Engineer: A tryptophan sits between an arginine and a proline at this site on the target, a GST N-terminal domain-containing protein from Alphaproteobacteria.

The target sequence is: MRLLASLTSPYARKLRVIVHELGLPVELVDTAPLDDGAELLAANPLGKVPALLRDGLPALVDSPVIARYLLSLSPGQTLLPPDGEAHWQALQGEAIVDGILDAAIIMRFNALQGVTSGLWIDRQRAAIARALAVLAERVGETVDYPALCTVIACEYLDLRWPDIAWRDHAALADLHARLAERPSLAATRPPV

The starting 64-residue minibinder is: MKMSRKEIEEALAPMDELSDAEARQELAKVVGAETANAIMDFYNKHPRMPAGGRKKWLTRLVLI

How do they meet?

Analyst: All structures and binding effects here are computed, not measured. The binder's third helix lies against target A111, G114, T116, D163 and that tryptophan, W161. The following loop reaches target P162 and D163, while the fourth helix and tail meet target T8, R108 and L159 through P162.

Engineer: How does mutating the binder with H46R/P50R/I64P change affinity?

Analyst: It is predicted to rise, making this the incumbent, the design that further mutations build on. In the third helix, R46 keeps histidine's contact with target D163 and adds a salt bridge, despite the positive target R125 nearby. Loop residue 50 lets go of target P162. In the tail, P64 only grazes target T8 and R160, which isoleucine engaged, but binder L63 gains backbone hydrogen bonds to target R108 and R160. Either region could supply the benefit.

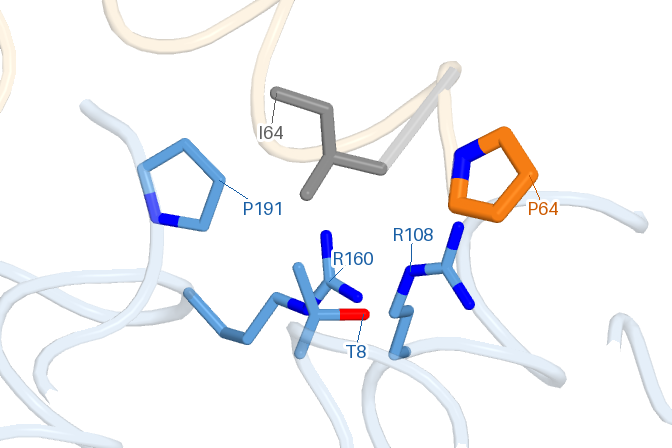
I64P beside target T8, R108 and R160, with the old side chain gray, the new one orange and target residues blue. Only one of the repeated predictions is pictured each time, with dashes for its possible hydrogen bonds; the description keeps to bonds found in a majority of the models.

Engineer: Does R46K/L61A make it a weaker binder?

Analyst: Yes, far weaker in the prediction, with no reliable placement on the target. Lysine keeps the charge that paired with target D163 but has less reach. In the fourth helix, alanine removes bulk where the backbone bonds to target R108. Either might be responsible.

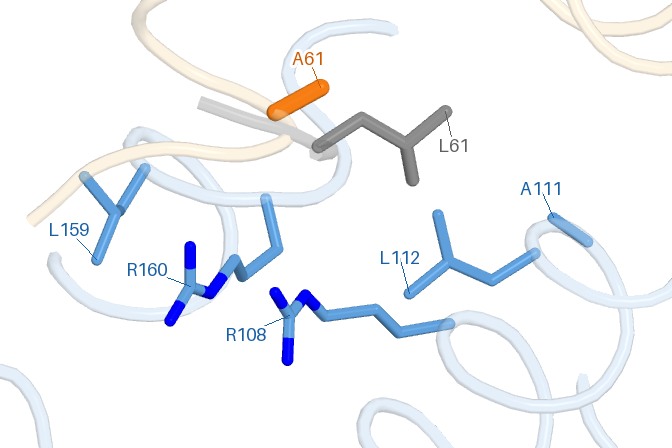
L61A overlaid on the earlier pose, near target R108, L112 and R160.

Engineer: Suppose F42L goes in. What happens to binding?

Analyst: Predicted binding increases, and the mutation is kept. Leucine in the third helix still rests on target T116 and W161 but drops phenylalanine's contact with target R125. Binder I39 regains a contact with target A111 lost in the first step, so the smaller hydrophobic group may let the helix settle better.

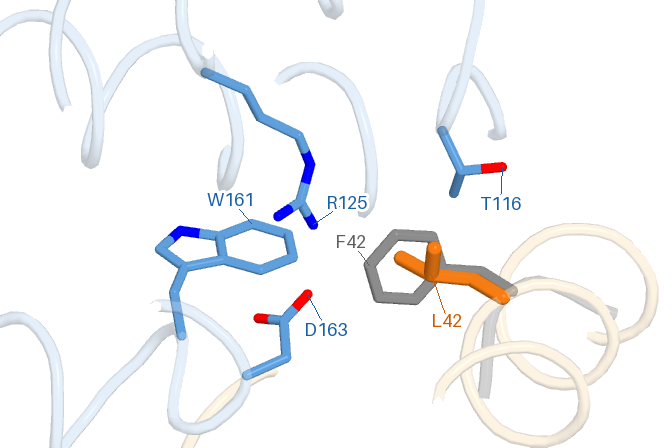
F42L among target T116, R125 and W161.

Engineer: How does I39Y/R46W/L63Q affect affinity?

Analyst: Modelled affinity falls sharply, and no dependable complex emerges. Tyrosine may crowd target A111, where isoleucine fits, and tryptophan cannot form arginine's salt bridge with target D163. Binder L63 bonds through its backbone, so glutamine's effect is harder to guess.

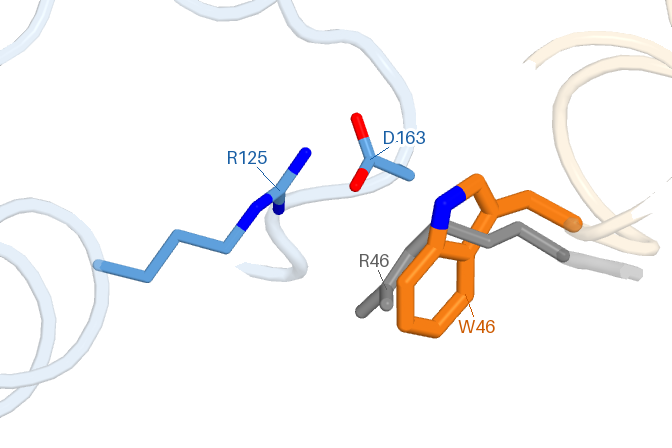
R46W with target R125 and D163.

Engineer: Is the binder weaker with L42A/R60V?

Analyst: Yes, it is expected to be much weaker, and its position becomes uncertain. L42 covers target T116 and W161, while R60, in the fourth helix, leans on target L159. Both replacements are shorter and plausibly leave gaps, and valine also suits helices poorly.

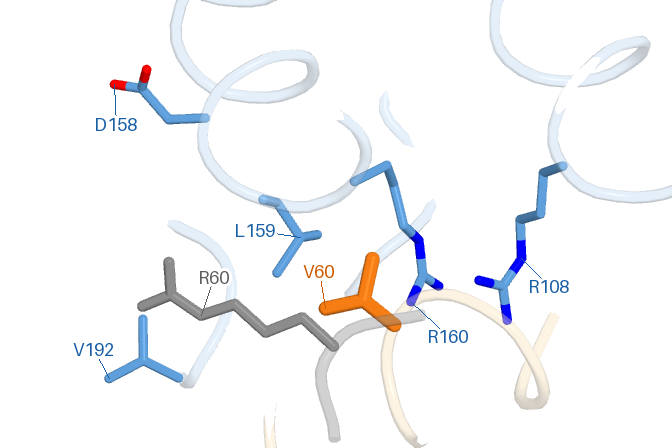
R60V near target D158, L159 and R160.

Engineer: What happens to binding with P47I/W57F?

Analyst: Computed binding increases, giving a new incumbent. At the end of the third helix, I47 reaches target D163, where proline had no lasting contact. Binder R50 also comes against that aspartate, while R46 and R48 stop packing there. In the fourth helix, F57 keeps target P162 but gives up tryptophan's contact with target W161 and its hydrogen bond to the target R160 backbone. The pair can evidently spare that bond, though neither mutation earns the credit alone.

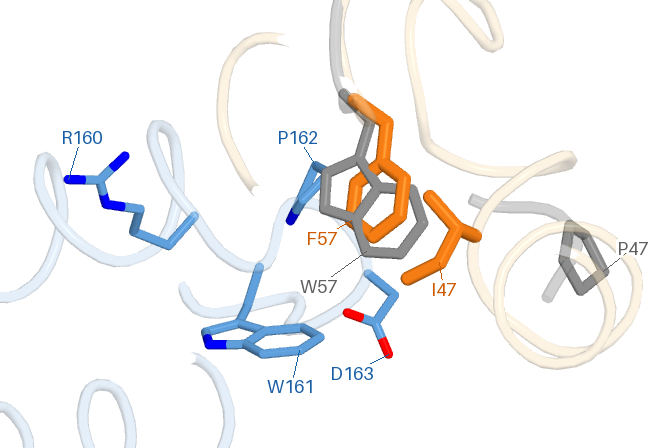
W57F and P47I along target R160, W161, P162 and D163.

Engineer: How does E9K/L63P change affinity?

Analyst: It lowers predicted affinity greatly, leaving no trustworthy arrangement. E9, in the first helix, has no stable contact with the target, whereas the L63 backbone bonds to target R108 and R160. Proline restricts the backbone, making it the likelier cause, though this step cannot separate them.

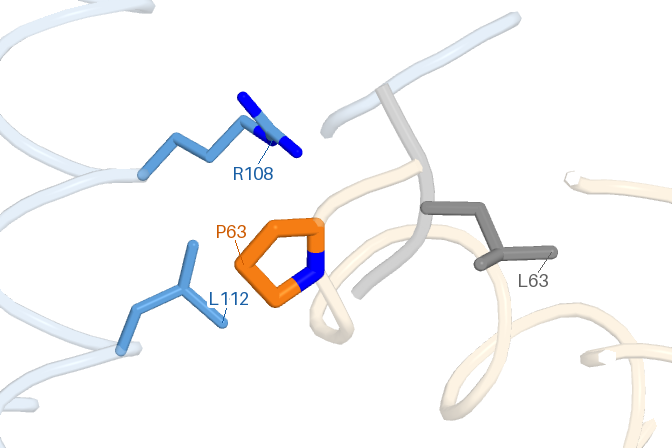
L63P superimposed on the earlier pose, near target R108 and L112.

Engineer: Would L42A/P64V weaken the binder?

Analyst: Yes, severely, according to a prediction that cannot place it with confidence. Alanine again shortens the side chain facing target T116 and W161. Valine may loosen the tail, where the P64 backbone now bonds to target T8 and R160. L42A is suspect, but has not appeared alone.

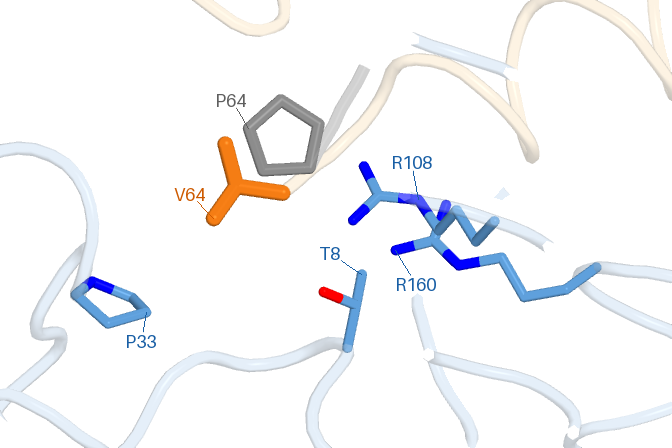
P64V beside target T8, R108 and R160.

Engineer: Say R46E/F57L is introduced. What does binding do?

Analyst: Modelled binding decreases steeply, with no convincing docked structure. Glutamate puts a negative charge by target D163, probably turning attraction into repulsion, and leucine removes the flat ring lying on target P162.

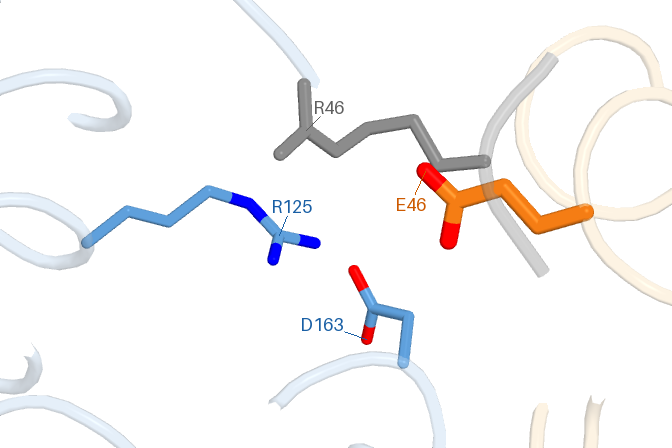
R46E placed on the earlier pose, with target R125 and D163.

Engineer: What does M3K/R46H/F57W do to affinity?

Analyst: Predicted affinity drops a long way. Binder residue 3 stays off the interface. W57 recovers its old contacts, but H46 merely brushes target D163, without the salt bridge. Backbone bonds from binder A38 to target T116 and from binder P64 to target R160 also vanish, so restoring tryptophan's hydrogen bond does not ensure a better fit overall.

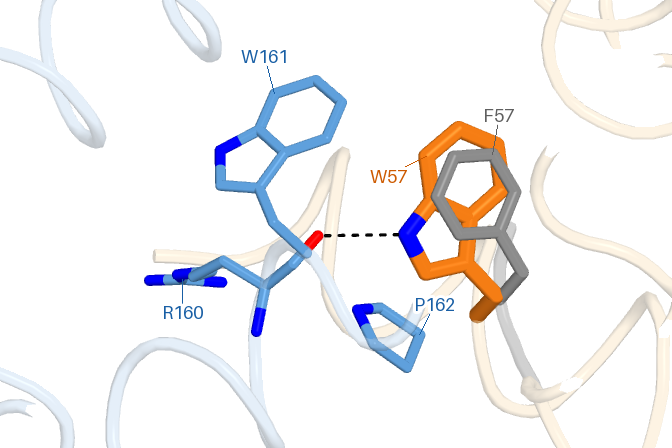
F57W against target R160, W161 and P162.

Engineer: Does L63P alone make a weaker binder?

Analyst: Yes, far weaker as computed, with no settled binding mode. It is therefore enough without E9K. Proline probably distorts the turn that presents the binder's backbone to target R108 and R160.

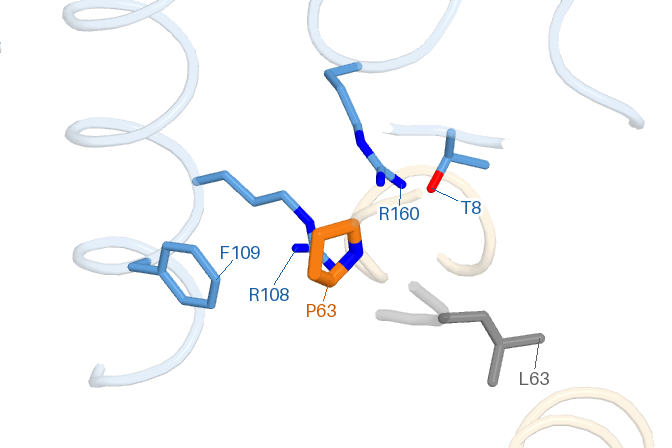
L63P overlaid on the earlier pose, among target T8, R108 and R160.

Engineer: And if V31K goes in, what happens?

Analyst: Predicted binding decreases. Valine in the second helix has no regular partner on the target, while lysine touches target L112 and hydrogen-bonds to its backbone. Those added contacts do not explain the decline.

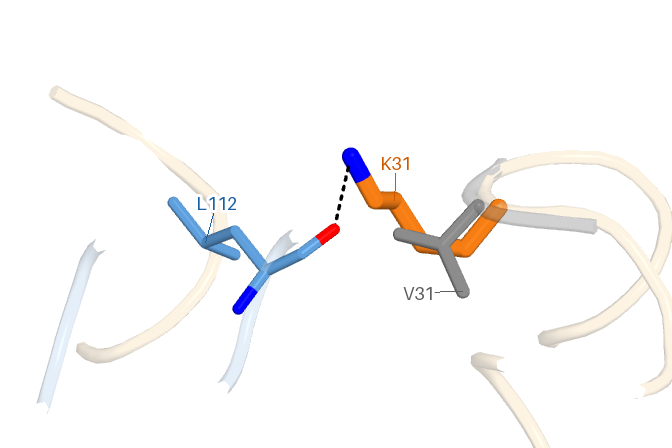
V31K next to target L112.

Engineer: How does A38R/V62L change affinity?

Analyst: Expected affinity is much lower. In the third helix, R38 bonds to the backbone of target G114, but alanine's backbone bond to target T116 is gone. In the fourth, L62 meets target L112 and loses valine's backbone bond to target R108. The larger side chains may hold the binder's main chain away.

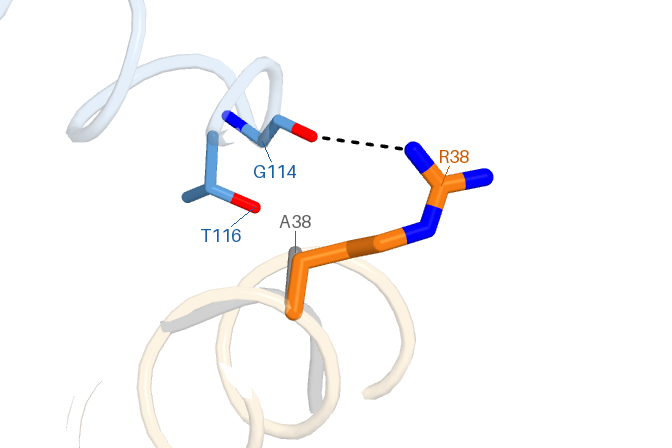
A38R beside target G114 and T116.

Engineer: Is binding weaker with I39Q/R46D?

Analyst: Yes, the prediction is far weaker and offers no reliable geometry. Glutamine brings a polar group to the hydrophobic contact with target A111, and aspartate would face the like-charged target D163. Both are plausible liabilities.

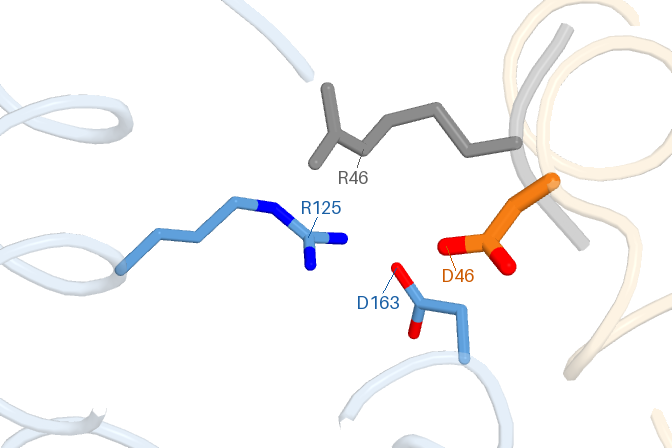
R46D set on the earlier pose, near target R125 and D163.

Engineer: What happens to binding with E26Q?

Analyst: Computed binding stays about level, so the incumbent keeps E26. Neither side chain engages the target from this spot in the second helix, which probably explains why the charge matters little.

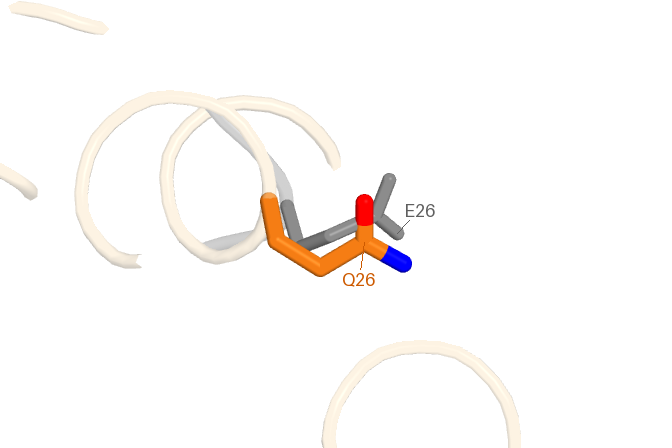
E26Q, with no target residue close enough to draw.

Engineer: How does M49P/G52I affect affinity?

Analyst: It raises predicted affinity, and both loop mutations carry forward. I52 packs against target P162, which glycine did not. P49, like the methionine it replaces, makes no persistent contact, but may stiffen the loop. Binder R50 gains a hydrogen bond to the backbone of target D163, while R46 trades its salt bridge there for packing. That bridge therefore seems dispensable in this setting.

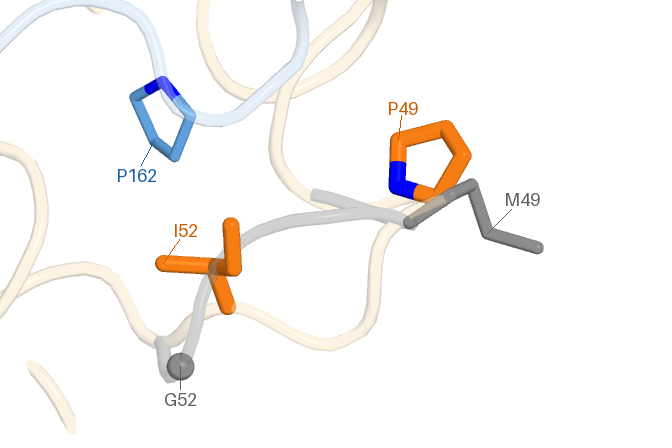
G52I and M49P with target P162.

Engineer: Does F57M weaken the binder?

Analyst: Yes, by a wide predicted margin. Methionine loses the contact with target P162, and a new bond from binder R60 to the target D158 backbone does not compensate. Aromatic faces stack well on proline rings, which likely explains the preference.

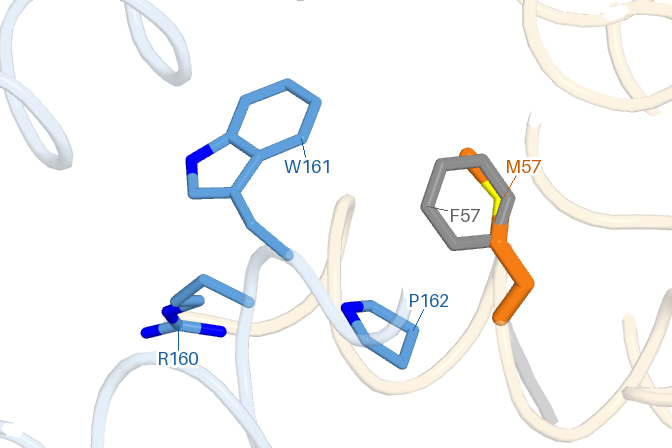
F57M near target R160, W161 and P162.

Engineer: Suppose I39M/R60F is introduced. What happens to binding?

Analyst: Modelled binding decreases, so the incumbent stands. Residue 39 shifts from target A111 to target L112, which binder T35 stops touching. F60 keeps arginine's contacts with target L159 and R160 and adds target V192. Poorer seating of the third helix is one possible cause, but either mutation could be responsible.

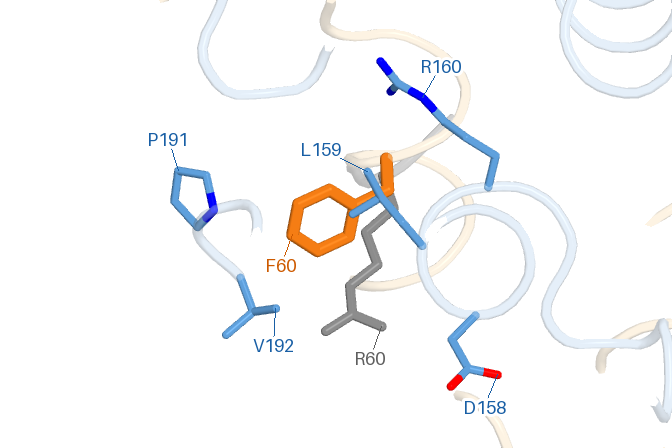
R60F among target L159, R160 and V192.

Engineer: Which design comes out best, and what does this target want?

Analyst: The best carries F42L/H46R/P47I/M49P/P50R/G52I/W57F/I64P. It is predicted to bind far better than the start, with a confidently modelled interface.

Its sequence is: MKMSRKEIEEALAPMDELSDAEARQELAKVVGAETANAIMDLYNKRIRPRAIGRKKFLTRLVLP

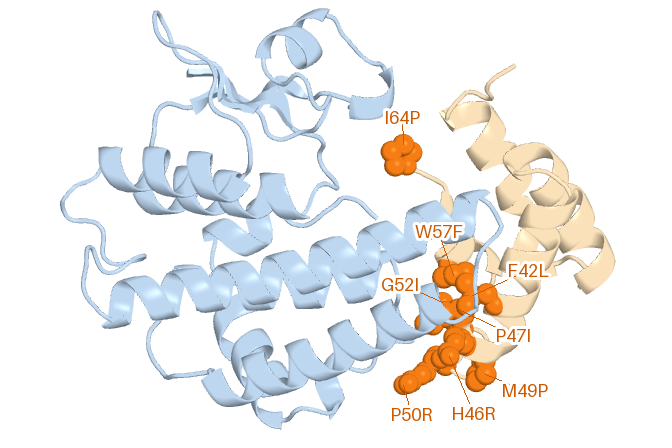
The whole final complex, with the target pale blue, the binder pale orange and side chains that differ from the start as orange spheres.

Analyst: The predictions favor an aromatic ring at binder position 57 on target P162, with isoleucine at 52 alongside. On the third helix, they favor leucine at 42 against target T116 and W161. Less certainly, since these changed only in groups, they favor a small residue at 38, isoleucine at 39 on target A111, and R46, I47 and R50 around target D163. Binder residues 60 to 64 should keep their backbone available to target R108, R160 and T8.

They argue most directly against proline at 63, methionine at 57 and lysine at 31. Combined mutations also caution against acids at 46, bulk at 38 and alanine at 42 or 61. An added contact is no sure gain, especially when existing packing or backbone bonds are lost with it.